The target is the gamma-butyrobetaine hydroxylase-like N-terminal domain-containing protein from the Telluria group.

Target sequence: MSIQSISNHPARGMLEIVLDSGASRTLTHATLREGCRCADCTALRRAGTPLQADGAIRLLAVEPVGAYGVQLVFSDRHDRGIYPWIYLEQLSDRAASGPPLP

Starting nanobody, numbered sequentially along the chain: EVQLVESGGGVVQPGRSLRLSCAASGFTLSDHGMHWVRQAPGKGLEWIGNIFRSGGTFYNPSLKSLVTISRDDSTNTLYLQMNSLRAEDTAIYYCARSLILPDGTVRPDAFDSWGKGTLVTVSS

Predicted starting complex, target first:
């Protein structure tokens, strides 16, 4: 199972993920920000001080990286995170009980 | 009308470097994510890397040390610099523009414009 598309909903702080099955999942922007696996964010986790994103954090831009994934640009100016498509799917599976979009 | 025209391909000896160009017309390069993709004879497409609208780059990890993507906004031209070329780098090289749907929706591995490609042959 893989991702068919993703759509950003900045006013609600949510990213919508549509899977090839037709199923729809959502991820909060805070969850995405806390899930960043760039070198800096990985170092914070290894040091035992992982980022806890403010609920006001917003995903400002989604830029595709071919078949690999997407760059996510956040309102705290963090833009070093590349999210593989499989990783986004994995994050959405862990958050599958999240609230539906209206 | 959106057009992408690759150039700079040809026959090159192993170990040499080569810079490919992609001339864009009908749109401004810096307004879009731009990509280089290649296809070796009888093989599928292999994504090389991209340049984001901001100018940052990201590369296929298997090629990262061998390639550099750059953009000249004044000439609306995208470049691919390739170093230490090997026979396995023989391929048709394409530049491509990211597909972003009008509502901002993004799909994996989706491009809305491709060039016709430029052939690079690495041969003794």
């Amino acid at each position: 199972m893989s991702i068919q598309s993703i759509s950003n909903h900045p006013a609600r702080g949510m990213l919508e993920i549509v899977l090839d099955s037709g199923a729809s999942r959502t991820l909060t922007h805070a969850t995405l920000r806390e899930g960043c696996r760039c070198a800096d964010c990985t170092a914070l986790r290894r040091a035992g001080t992982p980022l806890q994103a403010d609920g006001a954090i917003r995903l400002l831009a989604v830029e595709p990286v071919g078949a690999y994934g997407v760059q996510l640009v956040f309102s705290d100016r963090h833009d070093r995170g590349i999210y593989p498509w499989i990783y986004l799917e994995q994050l959405s599976d862990r958050a599958a009980s999240g609230p539906p979009l209206p | 009308e959106v057009q992408l025209v690759e150039s700079g391909g040809g026959v090159v000896q192993p170990g040499r470097s080569l810079r490919l160009s992609c001339a864009a017309s009908g749109f401004t390069l810096s307004d879009h994510g731009m990509h280089w993709v290649r296809q070796a004879p009888g093989k599928g497409l292999e994504w090389i890397g991209n340049i984001f609208r901001s100018g940052g780059t990201f590369y296929n990890p298997s090629l990262k040390s061998l390639v550099t993507i750059s953009r000249d906004d004044s000439t609306n031209t995208l470049y691919l610099q390739m170093n230490s070329l090997r026979a396995e780098d023989t391929a048709i090289y394409y530049c491509a523009r990211s597909l972003i749907l009008p509502d901002g929706t993004v799909r994996p591995d989706a491009f809305d414009s491709w060039g016709k490609g430029t052939l690079v042959t690495v041969s003794s």

All structures and all gains or losses in binding described here are computed, and none has been checked by experiment.

The first variant is N50I/P108L, with the starting design as the reference. The binder's Asn50, in CDR2, grazes target Pro64 and Val65, while Pro108, in CDR3, rests on target Trp85. Predicted binding is weaker, so the reference stands. No reliable pose emerges, and the cause could be either the loss of proline's rigidity or the branched side chain at 50.

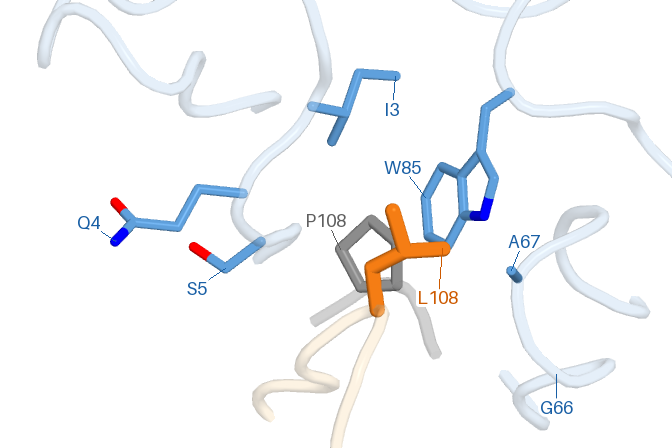
P108L near target Ile3, Ser5 and Trp85, with the old side chain gray, the new one orange and target residues blue. The close-ups each come from a single predicted structure, whose polar contacts are dashed; the text follows the consensus of the predictions, so the two can differ.

S98E/F111Y changes two CDR3 residues that only brush the target, Ser98 at Pro64 and Phe111 at Gly66. The modelled interface improves, and this variant becomes the reference. Glu98 packs against target Pro64, and Tyr111 lightly meets target Gly66 and Ala67. The added packing may outweigh two apparent costs: Glu98 lies near the target's similarly charged Glu63, and binder Arg53 loses a backbone hydrogen bond to that residue.

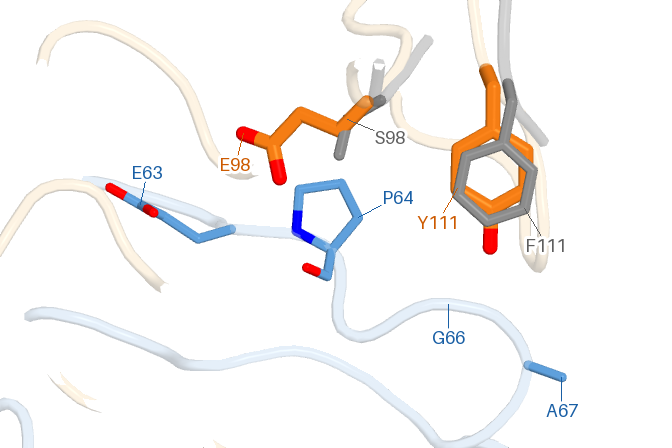
S98E/F111Y beside target Glu63, Pro64, Gly66 and Ala67.

N50V/F52S alters CDR2, where Asn50 skims target Pro64 and Val65, and Phe52 lies across target Glu63, Val65 and Gln71. Predicted affinity is far lower. The binder cannot be placed with confidence, plausibly because serine covers little of the surface that the aromatic ring did, although Val50 may contribute.

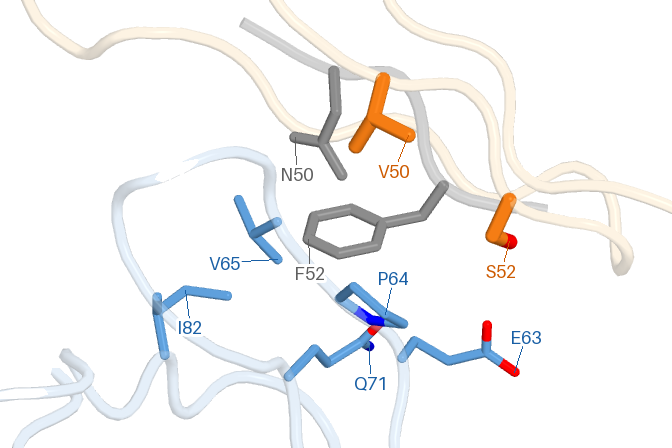
N50V/F52S with target Glu63, Pro64, Val65 and Gln71.

In E98S/L101G, binder Glu98, which sits against target Pro64, returns to serine, and Leu101, which has no lasting target contact, becomes glycine. The pair is predicted to be deleterious. Ser98 scarcely reaches Pro64, and Gly101 makes no steady contact either. This fits a packing role for Glu98, though glycine could also loosen CDR3.

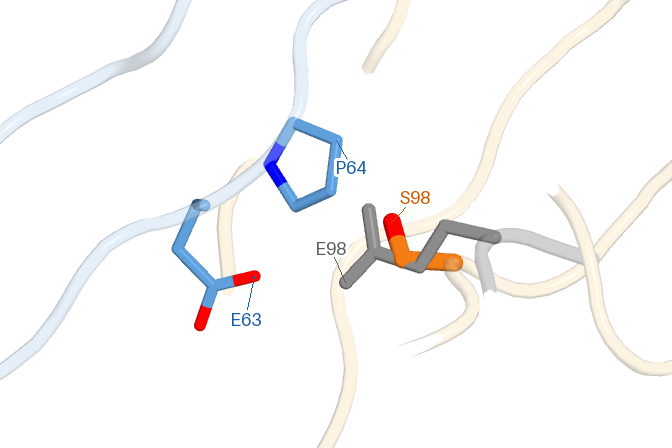
E98S next to target Glu63 and Pro64.

R107L/Y111W replaces CDR3's Arg107, which leans on target Ser5, and Tyr111, at the edge of target Gly66 and Ala67. Predicted binding is greatly reduced. Without a dependable pose, contacts cannot show whether losing the arginine or enlarging the ring matters more.

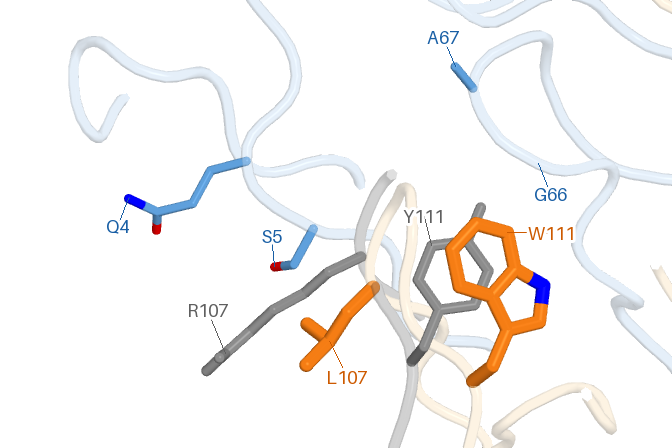
R107L/Y111W with target Gln4, Ser5, Gly66 and Ala67.

G104Y/T105V changes neighbors in CDR3: Gly104 just reaches target Ile6, and Thr105 hydrogen-bonds to target Ser7. The modelled interface deteriorates sharply, leaving no well-defined complex. Valine has threonine's shape without its hydrogen-bonding hydroxyl, and tyrosine may not suit a backbone turn that glycine allows. Either could explain the loss.

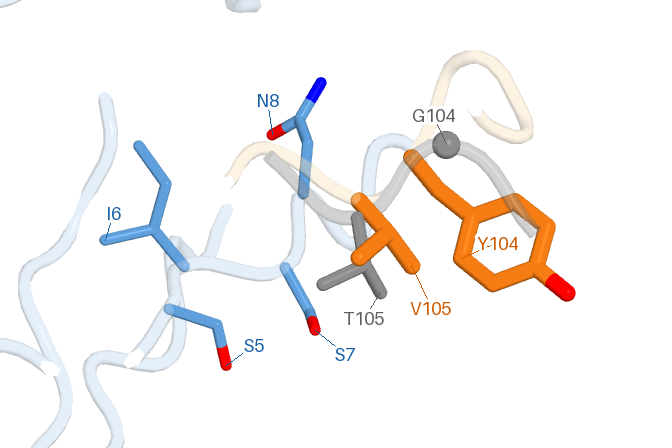
G104Y/T105V along target Ser5, Ile6, Ser7 and Asn8.

F52L/L99I exchanges the binder ring that covers target Glu63, Val65 and Gln71 for leucine, and alters CDR3's Leu99, which has no stable target contact. Predicted binding is much weaker, and the pose is uncertain. Together with the Ser52 variant, this suggests that position 52 needs a broad, flat side chain, although neither mutation is tested alone.

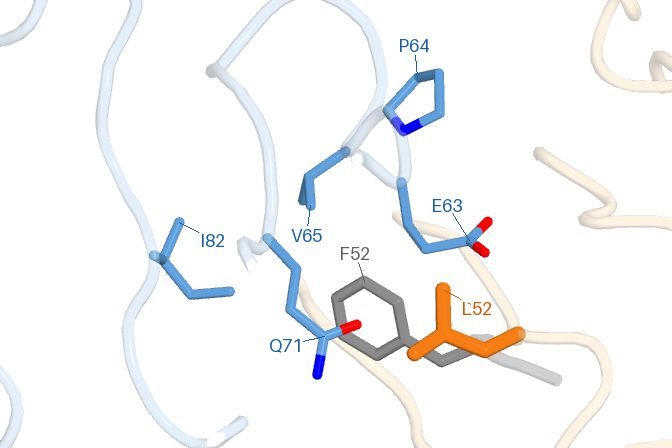
F52L facing target Glu63, Val65, Gln71 and Ile82.

T105Y/P108Y puts tyrosines in place of binder Thr105, the partner of target Ser7, and Pro108, which nestles against target Ile3 and Trp85. The combination is predicted to be strongly deleterious. No convincing pose results, perhaps because large rings do not fit where CDR3 runs close to the target.

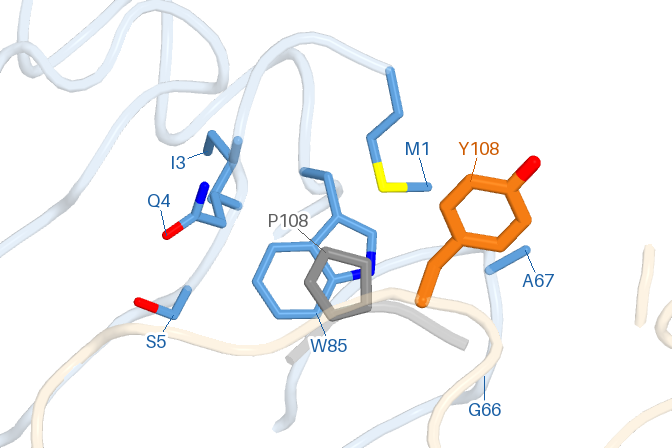
P108Y overlaid on the reference pose, near target Ile3, Ser5 and Trp85.

In R53K/G104I, lysine replaces CDR2's Arg53, which forms a salt bridge with target Glu63, and isoleucine replaces Gly104 beside target Ile6. Predicted affinity is much lower, with no trustworthy placement. Since lysine keeps the positive charge, losing the small, flexible glycine seems the likelier cause.

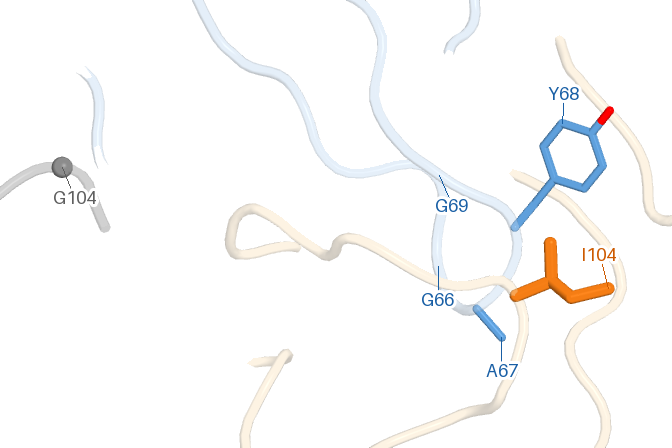
G104I overlaid on the reference pose, with target Gly66, Ala67, Tyr68 and Gly69.

I100L/V106I makes two conservative mutations in CDR3. Ile100 contacts target Pro64, while Val106 touches target Pro64 and Trp85 and shares a backbone hydrogen bond with target Ile6. Predicted binding is reduced. Ile106 keeps valine's interactions and adds packing against target Ile6 and Val62, whereas Leu100 loses steady contact with the target, which points to position 100 as the source of the loss.

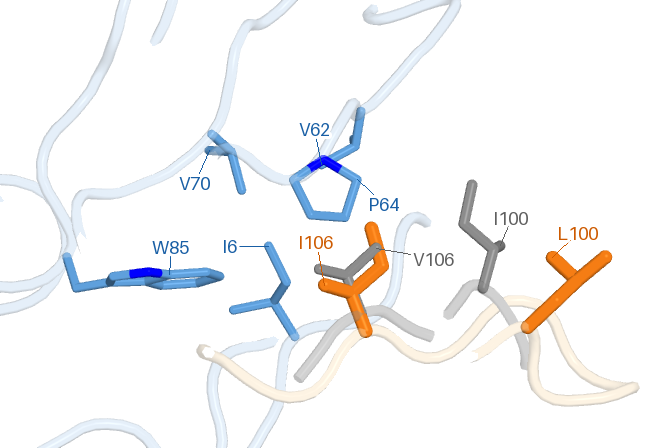
I100L/V106I among target Ile6, Val62, Pro64 and Trp85.

F52Y/G104W adds a hydroxyl to the binder ring lying on target Glu63, Val65 and Gln71, and a bulky side chain at Gly104, next to target Ile6. The modelled interface deteriorates severely, and the new contacts cannot be assigned. The result matches the other Gly104 replacements, so it says little about tyrosine at 52.

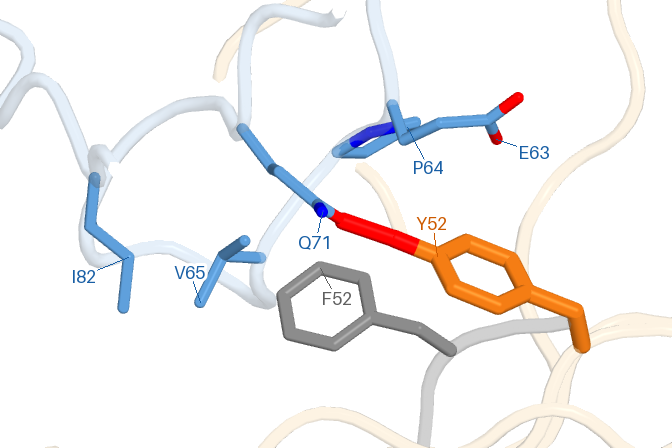
F52Y with target Glu63, Val65, Gln71 and Ile82.

P108I/D109N alters binder Pro108, seated on target Ile3 and Trp85, and Asp109, which lies against target Gly66 and Ala67 and bonds backbone to backbone with Gly66. Predicted binding is far weaker, and no clear pose is found. Asparagine could make the same backbone bond, so a changed loop shape or the lost charge may be responsible.

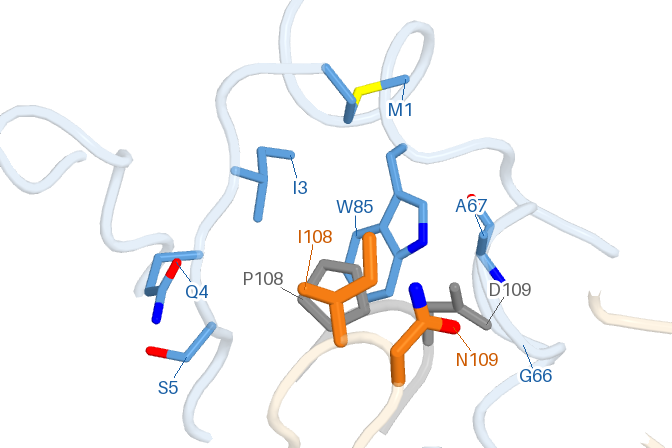
P108I/D109N near target Ile3, Gly66, Ala67 and Trp85.

E98K/R107S reverses the charge of binder Glu98, on target Pro64 and near Glu63, and shortens binder Arg107, which meets target Ser5. These mutations are predicted to be highly deleterious. Lysine might seem a better neighbor for Glu63, but the complex is too uncertain to explain why the pair fares so poorly.

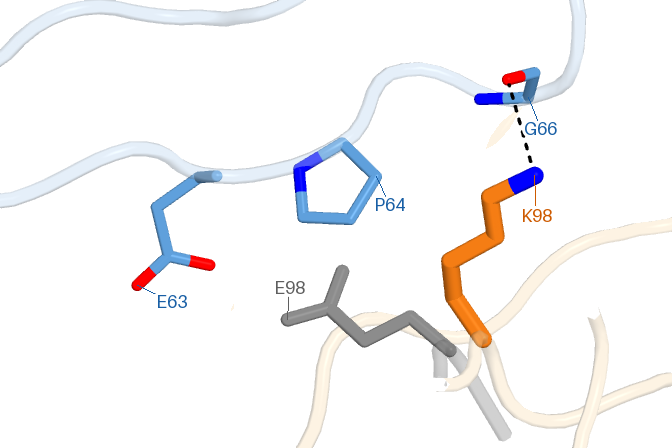
E98K beside target Glu63, Pro64 and Gly66.

V106Y/D109G changes both CDR3 residues that pair with the target's backbone, Val106 with Ile6 and Asp109 with Gly66. Predicted affinity is far lower, and the binder has no settled position. Tyrosine may be too large for valine's place against target Pro64 and Trp85, while glycine may make the loop too mobile.

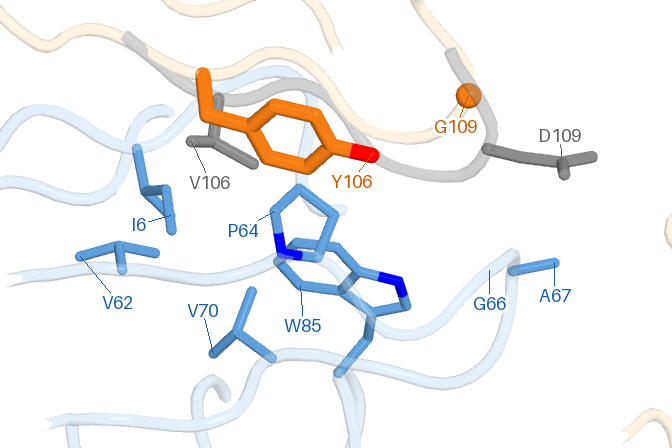
V106Y/D109G with target Ile6, Pro64, Gly66 and Trp85.

E98W/D109S places tryptophan where binder Glu98 meets target Pro64, and serine where Asp109 meets target Gly66 and Ala67. Predicted binding is sharply reduced. With no credible pose to inspect, crowding at 98 and loss of the aspartate both remain possible reasons.

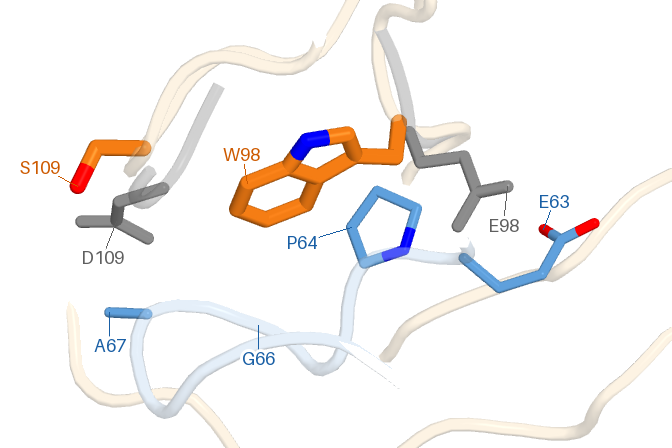
E98W/D109S by target Glu63, Pro64, Gly66 and Ala67.

G104I/T105W enlarges binder Gly104 and Thr105, which respectively brush target Ile6 and hydrogen-bond to target Ser7. The modelled interface deteriorates greatly, and its geometry is unresolved. As with earlier mutations here, the likely reading is that this stretch of CDR3 depends on small residues and perhaps on the threonine hydroxyl.

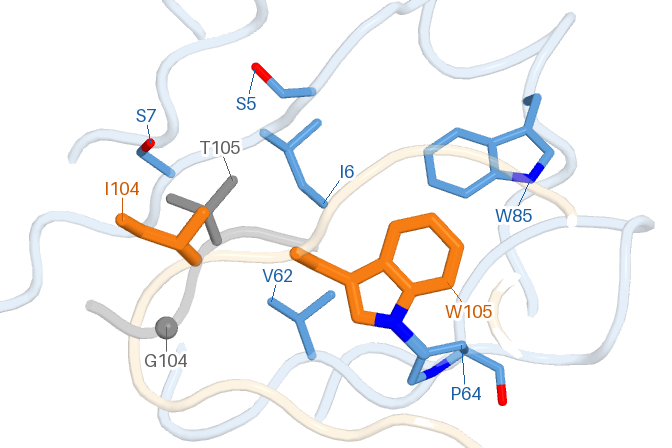
G104I/T105W near target Ser5, Ile6, Ser7 and Trp85.

D109N/Y111F removes the charge of binder Asp109 and the hydroxyl of Tyr111. Both meet target Gly66 and Ala67, the aspartate closely and the tyrosine lightly. Predicted binding is much weaker, without a reliable pose. Phe111 is compatible with a defined interface in the starting design, so suspicion falls on losing Asp109, whose carboxylate may help organize the loop.

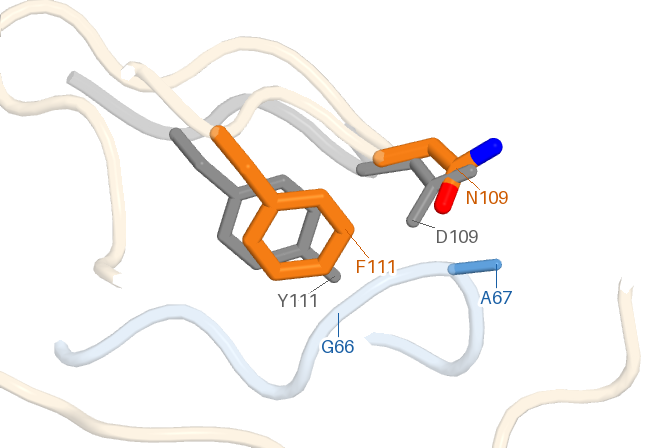
D109N/Y111F next to target Gly66 and Ala67.

V106I/R107Q extends binder Val106, which bonds to target Ile6 and rests on Pro64 and Trp85, and neutralizes binder Arg107 beside target Ser5. Predicted affinity is higher, making this variant the reference. Ile106 retains the backbone bond and also reaches target Val62, Gln107 only skims target Gln4 and Ser5, and binder Asn50 gains a hydrogen bond to the backbone of target Pro64. Fuller hydrophobic packing at 106 is a plausible reason, though the two mutations are not separated.

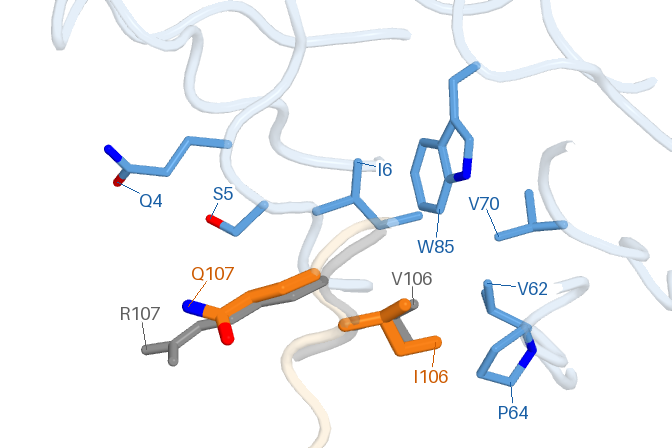
V106I/R107Q among target Ser5, Ile6, Val62, Pro64 and Trp85.

R53K/Q107R swaps the binder arginine paired with target Glu63 for lysine, and restores arginine where Gln107 grazes target Gln4 and Ser5. Predicted binding is improved, and both mutations are kept. Lys53 preserves the salt bridge, and Arg107 lightly touches target Gln4, Ser5 and Trp85. Binder Asn50 loses its new hydrogen bond and Asp109 its packing against target Gly66, so the contacts do not readily explain the gain.

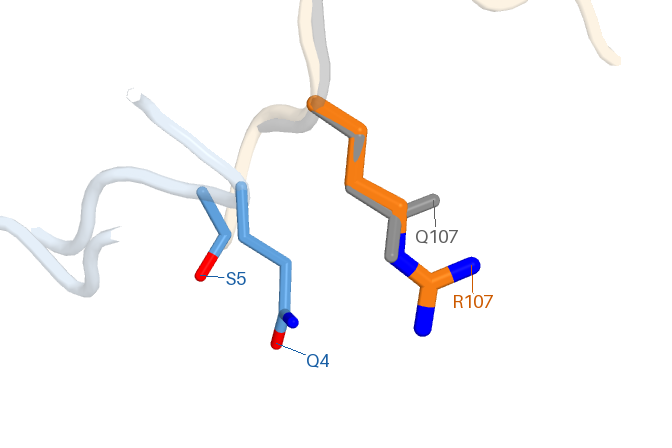
Q107R beside target Gln4 and Ser5.

This last variant is the best overall. It carries R53K/S98E/V106I/F111Y relative to the start, and has a confidently modelled interface and far stronger predicted binding.

Final sequence: EVQLVESGGGVVQPGRSLRLSCAASGFTLSDHGMHWVRQAPGKGLEWIGNIFKSGGTFYNPSLKSLVTISRDDSTNTLYLQMNSLRAEDTAIYYCARELILPDGTIRPDAYDSWGKGTLVTVSS

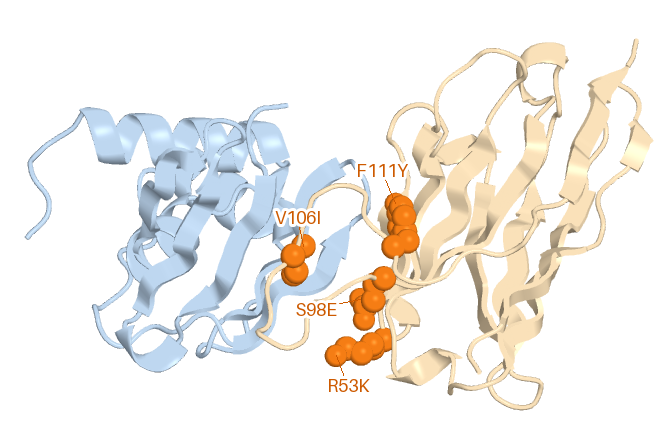
The final complex, with the target pale blue, the binder pale orange and the side chains that differ from the start as orange spheres.

The predictions favor a binder that covers the target's Val62 to Tyr68 stretch with well-fitted, largely nonpolar surfaces. Binder His35, Trp47, Phe52 and Phe58 surround target Val65, with both phenylalanines also reaching target Ile82. A positive residue at 53, lysine in the best design, pairs with target Glu63. Binder Glu98 and Ile100 pack against target Pro64, the glutamate being tolerated despite the nearby negative charge.

In the rest of CDR3, the predictions favor backbone hydrogen bonds from 106 and 109 to target Ile6 and Gly66, with a medium-sized branched residue at 106 against target Val62, Pro64 and Trp85. They also favor glycine at 104, threonine at 105 for target Ser7, proline at 108 for target Ile3 and Trp85, and aspartate at 109. The changes to avoid are added bulk at 104, 105 or 108, an aromatic ring at 106, and replacement of Phe52, Ile100 or Asp109. Because every variant changes two residues, each of these single-position preferences remains an inference.